A phenylalanine on a helix near the C-terminus marks the binding site on this target, a thioesterase family protein. Leucines and a glycine share the helix, and beside it lie strands and loops bearing isoleucines, asparagines and lysines. The binder was a nanobody (VHH), and a script chose its substitutions. All structures and binding outcomes here were computed predictions, not experimental measurements.

Target sequence: MKPSLTIDLHLEKKIKSEAKHSAMSYGSGLVDVFSTPAMVAHMEQTCNELLLEHMEETETSVGIEICVKHVKATPIGDYITCKAKITEIVKNKITFSVESYDSKGKIGEGIHKRAIINKELFLQGLKN

Starting nanobody: EVQLVESGGGLVQAGGSLRLSCVASGITVGSAWLAWYRQPPGNERDWVATIIGGSTNYADSVKGRFTVSRDNAKNTLYLQMNSLEPEDTATYYCWDIIDQIWGQGTLVTVSS

Numbering runs sequentially along each chain, not by an antibody scheme. In the starting model, the nanobody's W33 and I97 rested on the target's phenylalanine, F122, while its Y37 and W95 met target L121. Its T50 hydrogen-bonded to the backbone of target G125, and its CDR3 residues 98 to 100 reached the neighbouring strands and loops. Each design was built on, and compared with, the best sequence so far, called the template.

## Design 1: I97V/Q100E

The double substitution I97V/Q100E was predicted to be deleterious. In the template, I97 lay against target F122, while Q100 touched target I117 and hydrogen-bonded to the backbone of target N118. The variant could not be placed reliably on the target. Either the shorter side chain or the new negative charge may have been responsible, and the starting sequence remained the template.

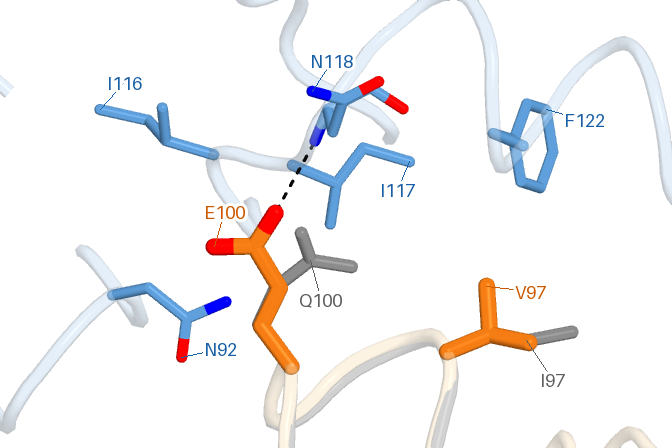
I97V/Q100E, with old side chains in gray, new ones in orange and target residues, including I117, N118 and F122, in blue. In every panel, a dashed line is a polar contact in that particular model; the description keeps to bonds found in a majority of the models.

## Design 2: I97Y

With I97Y alone, predicted binding was greatly improved. Isoleucine at this CDR3 position had met only target F122, whereas tyrosine spanned both L121 and F122. The nanobody's framework residue Y37 also gained a hydrogen bond to target Q124. A broad aromatic ring probably covered this hydrophobic face of the helix better than a short, branched chain. This design became the template.

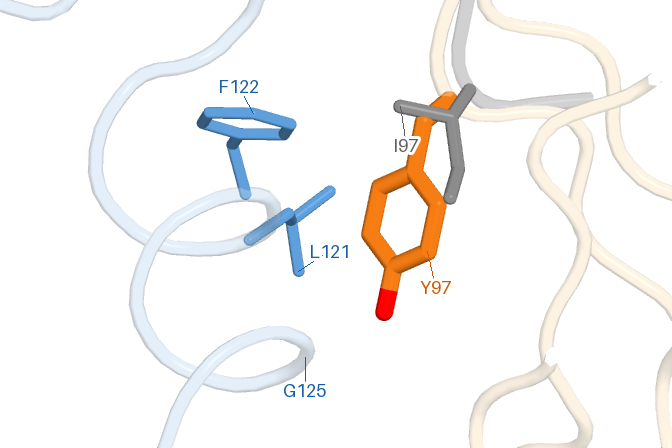
I97Y beside target residues L121, F122 and G125.

## Design 3: A59M/Y97W

A59M/Y97W sharply reduced predicted binding. A59, in CDR2, had only grazed target N128, while Y97 had covered target L121 and F122. No dependable model of the complex emerged. Tryptophan may have been too bulky for the space tyrosine filled, although its effect could not be separated from that of the methionine.

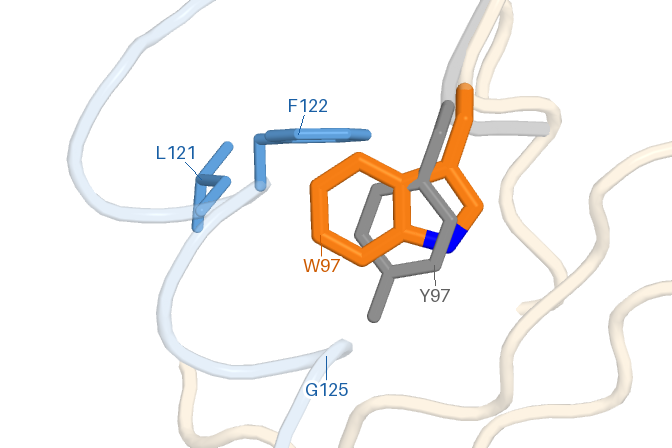
Y97W with L121, F122 and G125 of the target.

## Design 4: T50H/Y97Q/I98D

The combination T50H/Y97Q/I98D was predicted to be strongly deleterious. It replaced a hydrogen-bond partner of target G125, the ring lying on target L121 and F122, and an isoleucine that touched target I64. The variant's position on the target was uncertain. Putting polar or charged groups against hydrophobic surface was a plausible cost, as was crowding by histidine.

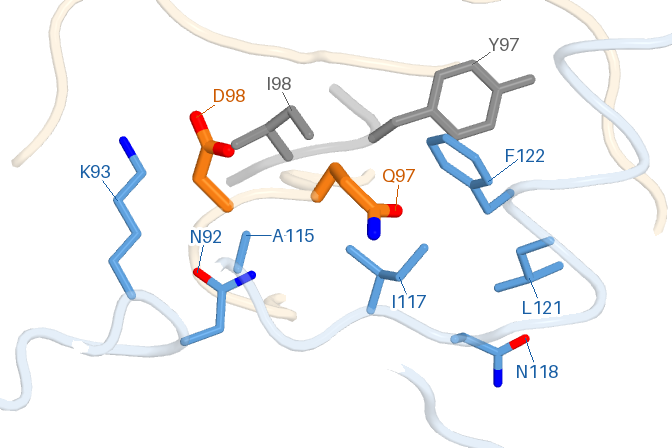
Y97Q/I98D near target residues N92, I117, L121 and F122.

## Design 5: Y58K/I98E/Q100N

Predicted binding was also much reduced by Y58K/I98E/Q100N. Y58, in CDR2, had scarcely reached target N128, but I98 and Q100 had rested on target I64 and I117, respectively. The model settled on no convincing arrangement. Burying a carboxylate is costly, so glutamate may have suited position 98 poorly, though it was not tested alone.

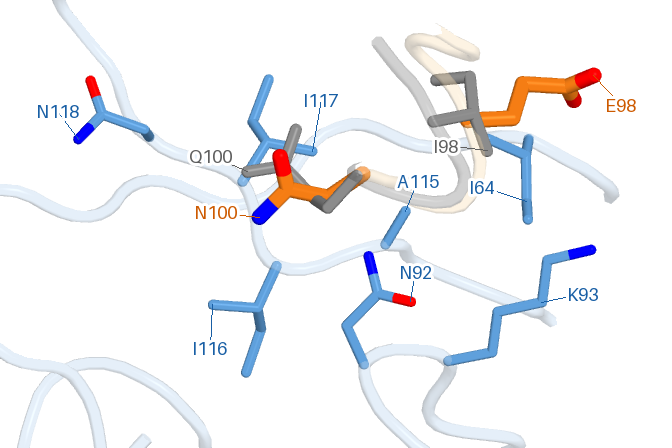
I98E/Q100N among target residues I64, N92, I117 and N118.

## Design 6: D99G

On its own, D99G was predicted to be deleterious. The CDR3 aspartate had formed a salt bridge with target K93, whereas glycine merely brushed target N92. Loss of the charge pair was the simplest explanation, and glycine may also have loosened the loop.

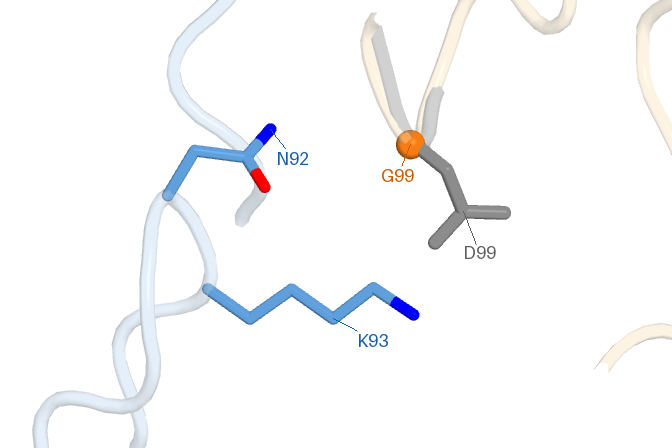
D99G next to target residues N92 and K93.

## Design 7: Y97T

The single substitution Y97T reduced predicted binding. Threonine kept contact with target F122 but lost L121, much like the original isoleucine. This supported the inference that a small, branched side chain lacked the reach to cover both helix residues. The template still carried only I97Y.

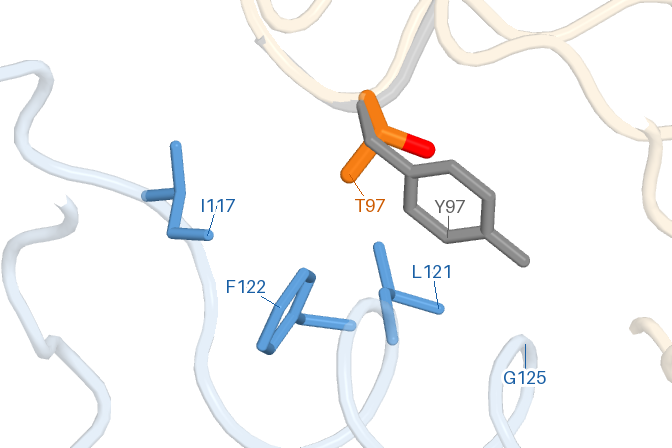
Y97T with target residues I117, L121, F122 and G125.

## Design 8: W33M/T50S/Q100I

W33M/T50S/Q100I was predicted to be beneficial. M33, in CDR1, still lay on target F122, and S50, in CDR2, preserved the hydrogen bond to the target's G125 backbone. I100 gave up glutamine's bond to target N118 and nestled against target N92 and I117.

Elsewhere, the nanobody's I52 gained contact with target G125 and L126, while its Y37 lost a bond to the target's L121 backbone and its I98 left target I64. A hydrophobic partner for I117 may have helped, as may a closer approach by CDR2, but no substitution could be credited individually. All three entered the template.

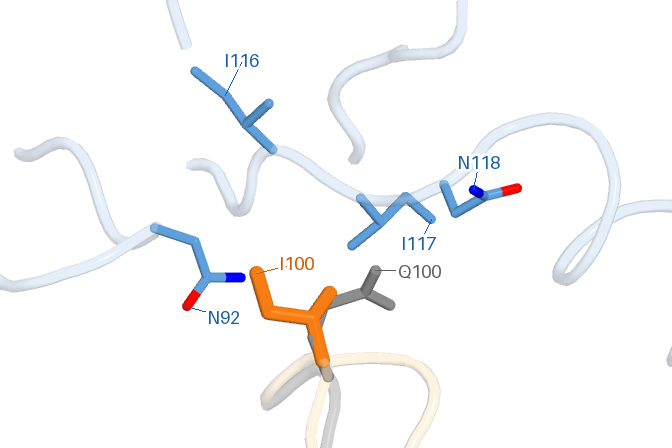
Q100I beside target residues N92, I116, I117 and N118.

## Design 9: I52M/W95Y

Predicted binding was improved by I52M/W95Y. In CDR2, M52 kept isoleucine's contacts with target G125 and L126 and extended to F122. In CDR3, Y95 rested on target L121 as tryptophan had, and the nanobody's Y37 recovered its bond to that residue's backbone. Flexible methionine may have followed the helix more closely, or the smaller ring may have given Y37 room. Both substitutions were carried into the new template.

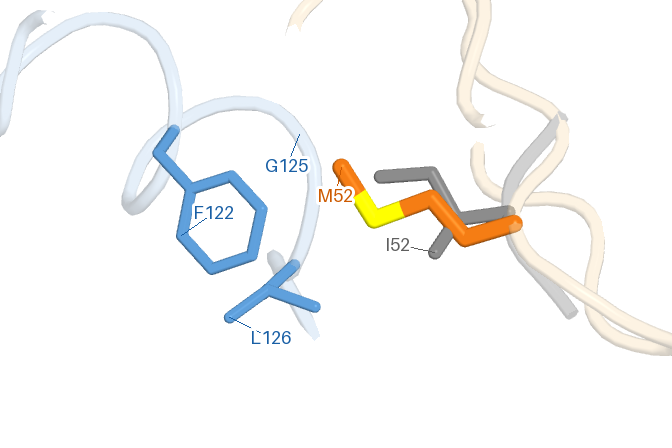
I52M with F122, G125 and L126 of the target.

## Design 10: M52H/Y97F/I98F

M52H/Y97F/I98F was predicted to be highly deleterious. F97 covered target L121, F122 and G125, as tyrosine did in this template, and F98 added contacts with target V62 and F122. H52, however, touched only target L126, and the nanobody's N57 lost its hydrogen bond to the target's G125 backbone. Disruption around CDR2 may have outweighed the added contacts, although either phenylalanine could have contributed.

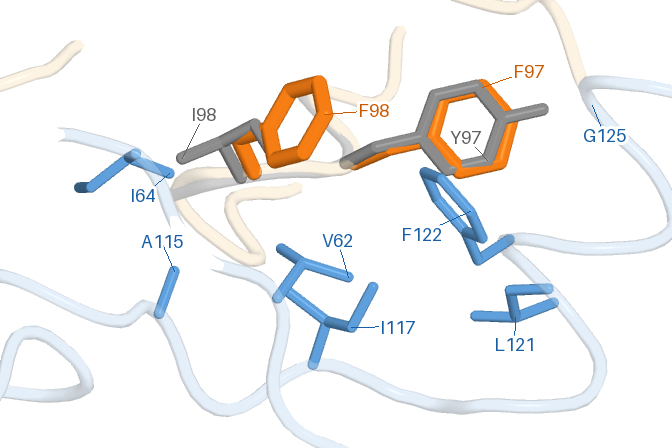
Y97F/I98F among target residues V62, I64, L121 and F122.

## Design 11: M33W/Y95W/Y97I

Restoring three starting residues with M33W/Y95W/Y97I greatly reduced predicted binding. In the template, these positions together covered target L121, F122 and G125, but the variant gave no trustworthy complex to inspect. The outcome fitted the earlier advantage of tyrosine over isoleucine at position 97, though the tryptophans might also have fitted poorly in the altered interface.

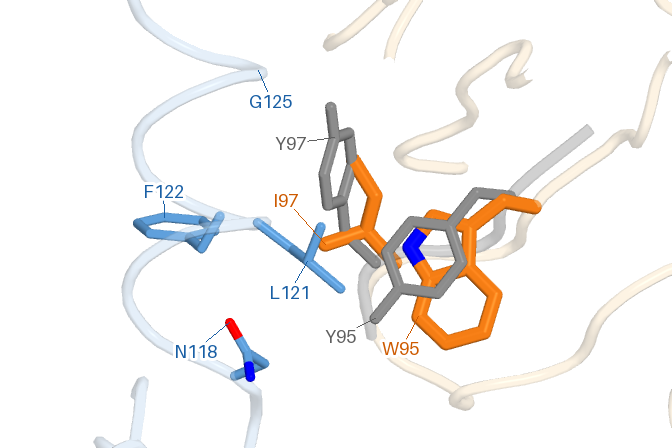
Y95W/Y97I near target residues N118, L121, F122 and G125.

## Design 12: M52D/Y97F

The pair M52D/Y97F was predicted to be strongly deleterious. Phenylalanine again kept tyrosine's contacts, but D52 made no lasting contact where methionine had met target F122, G125 and L126. The nanobody's N57 lost its bond to target G125, although its M33 reached target L126. A charge facing hydrophobic surface seemed the likelier cause, but a role for tyrosine's hydroxyl could not be excluded.

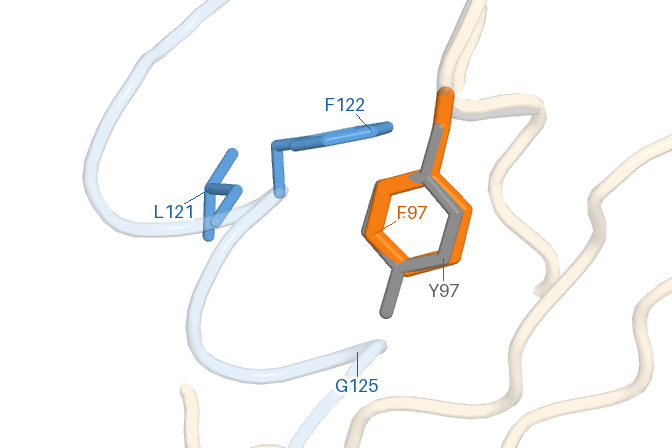
Y97F beside target residues L121, F122 and G125.

## Design 13: N57D/D99Y/I101F

With N57D/D99Y/I101F, predicted binding fell steeply. N57 had bonded to the target's G125 backbone and leaned on its K127, D99 had paired with target K93, and I101 had only skimmed target K91. The variant had no reliable placement. Aspartate lacks asparagine's side-chain hydrogen-bond donor and tyrosine lacks a negative charge, so polar anchors in both CDR2 and CDR3 may have been lost.

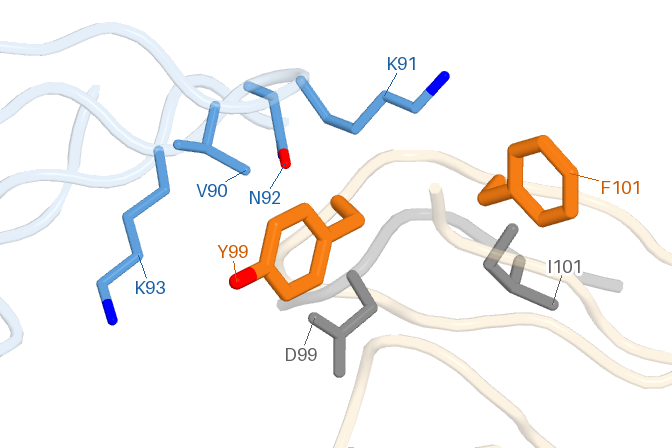
D99Y/I101F with target residues V90, K91, N92 and K93.

## Design 14: M52I/Y97S

A large reduction in predicted binding followed M52I/Y97S. I52 held target L126 but not F122 or G125, and S97 made only glancing contact with target I117 and F122. The bond from the nanobody's N57 to target G125 disappeared too. Shortening both side chains probably left much of the helix face uncovered.

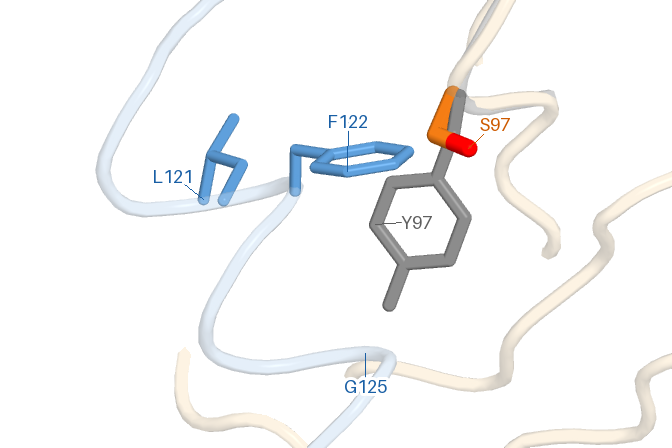
Y97S next to L121, F122 and G125 of the target.

## Design 15: Y97N/I100Q

Y97N/I100Q was predicted to be severely deleterious. Polar amides replaced the ring that lay along the target helix and the isoleucine that met target N92 and I117. The modelled complex was too uncertain to show new contacts. Because earlier templates had accommodated Q100, suspicion fell mainly on asparagine at position 97.

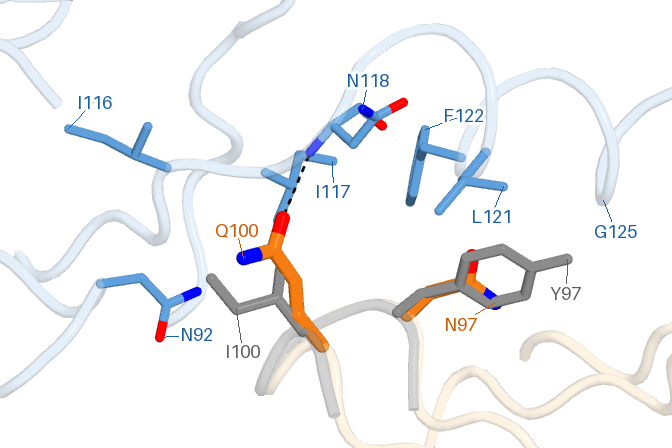
Y97N/I100Q among target residues N92, I117, L121 and F122.

## Design 16: S50T/M52H/I100P

Predicted binding was greatly reduced with S50T/M52H/I100P. T50 kept serine's bond to target G125, but H52 had no stable partner, and P100 touched target N92 without I117. The nanobody's Y37 and N57 lost their bonds to the helix backbone and its W47 left target G125, while its M33 and I98 gained helix contacts. Losing methionine may have unsettled the fit, and proline may have constrained CDR3.

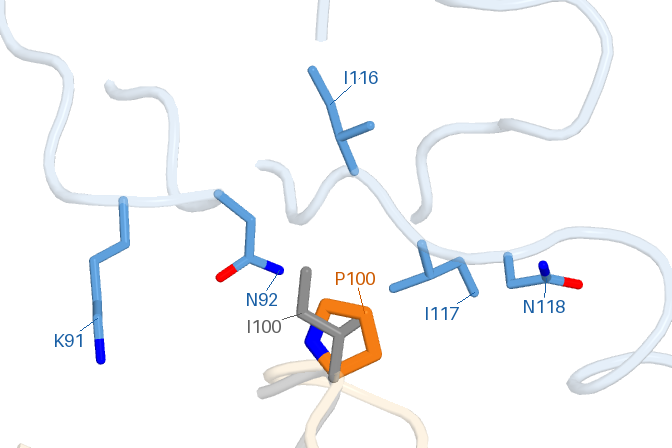
I100P near target residues K91, N92, I117 and N118.

## Design 17: D99Y

By itself, D99Y was predicted to be strongly deleterious. Tyrosine lay against target K93 but could not reproduce the salt bridge. The nanobody's Y37 also lost its bond to the target's L121 backbone, and its W47 lost contact with target G125. Taken with D99G, this suggested that the lysine needed an opposite charge more than a neighbour to rest against.

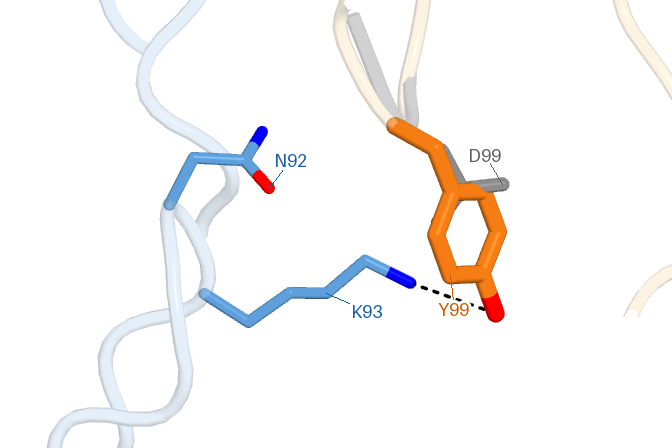
D99Y beside target residues N92 and K93.

## Design 18: S50K

S50K reduced predicted binding. Serine had sat against target G125 and bonded to its backbone, whereas lysine bonded to the backbone of target F122 and Q124. Meanwhile, the nanobody's M52 lost target G125 and L126, and its N57 lost the bond to G125. Glycine allows a very close approach, and the long lysine probably displaced neighbours that had benefited from it.

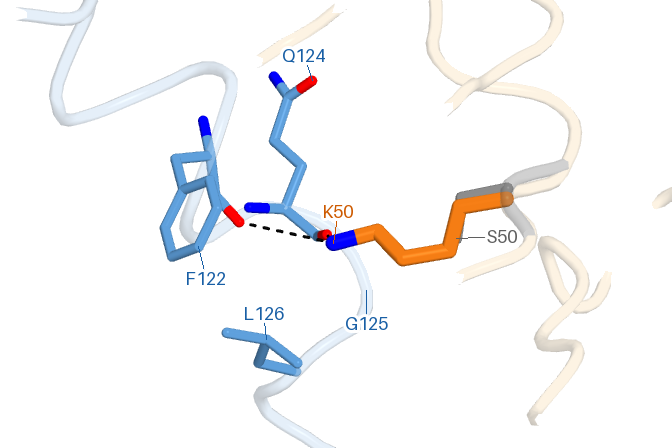
S50K with target residues F122, Q124, G125 and L126.

## The resulting nanobody

The best sequence overall was design 9, which carried W33M/T50S/I52M/W95Y/I97Y/Q100I. Its interface was modelled with confidence, and its predicted binding was greatly improved over the start.

Final nanobody: EVQLVESGGGLVQAGGSLRLSCVASGITVGSAMLAWYRQPPGNERDWVASIMGGSTNYADSVKGRFTVSRDNAKNTLYLQMNSLEPEDTATYYCYDYIDIIWGQGTLVTVSS

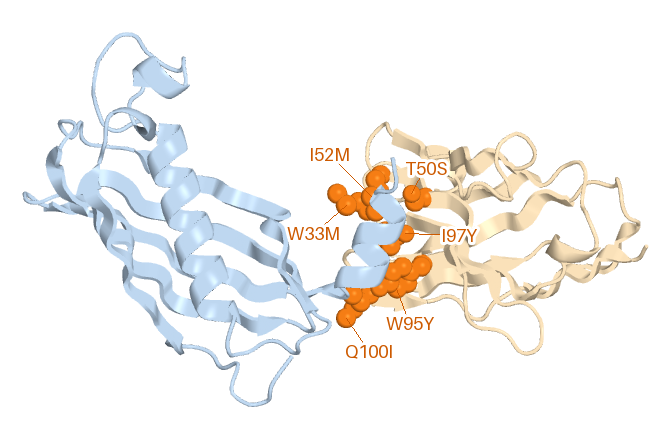
The whole final complex, with the target in pale blue, the nanobody in pale orange and side chains that differ from the start as orange spheres.

## What the predictions favored

The predictions favored a binder that covered the target's L121, F122, G125 and L126 with hydrophobic side chains. Tyrosine at nanobody position 97 had the clearest support, since it gave a large gain alone. Phenylalanine there kept the same contacts but appeared only in deleterious combinations. Methionines at 33 and 52, tyrosine at 95 and, against target I117, isoleucine at 100 completed the surface, although each arrived with other substitutions.

Polar anchors surrounded this patch in the best model. The nanobody's small S50 and its N57 bonded to the target's G125 backbone, its Y37 bonded to target L121 and Q124, and its W47 lay alongside the helix. In CDR3, the backbone of I98 bonded to target N92, and the negative charge of D99 paired with target K93.

Single substitutions argued against threonine at nanobody position 97, lysine at 50 and removal of the aspartate at 99. With less certainty, combined substitutions argued against tryptophan or smaller polar residues at 97, acidic residues at 98, and histidine or aspartate at 52. New contacts elsewhere never rescued predicted binding in a design that had loosened CDR2's hold around target G125.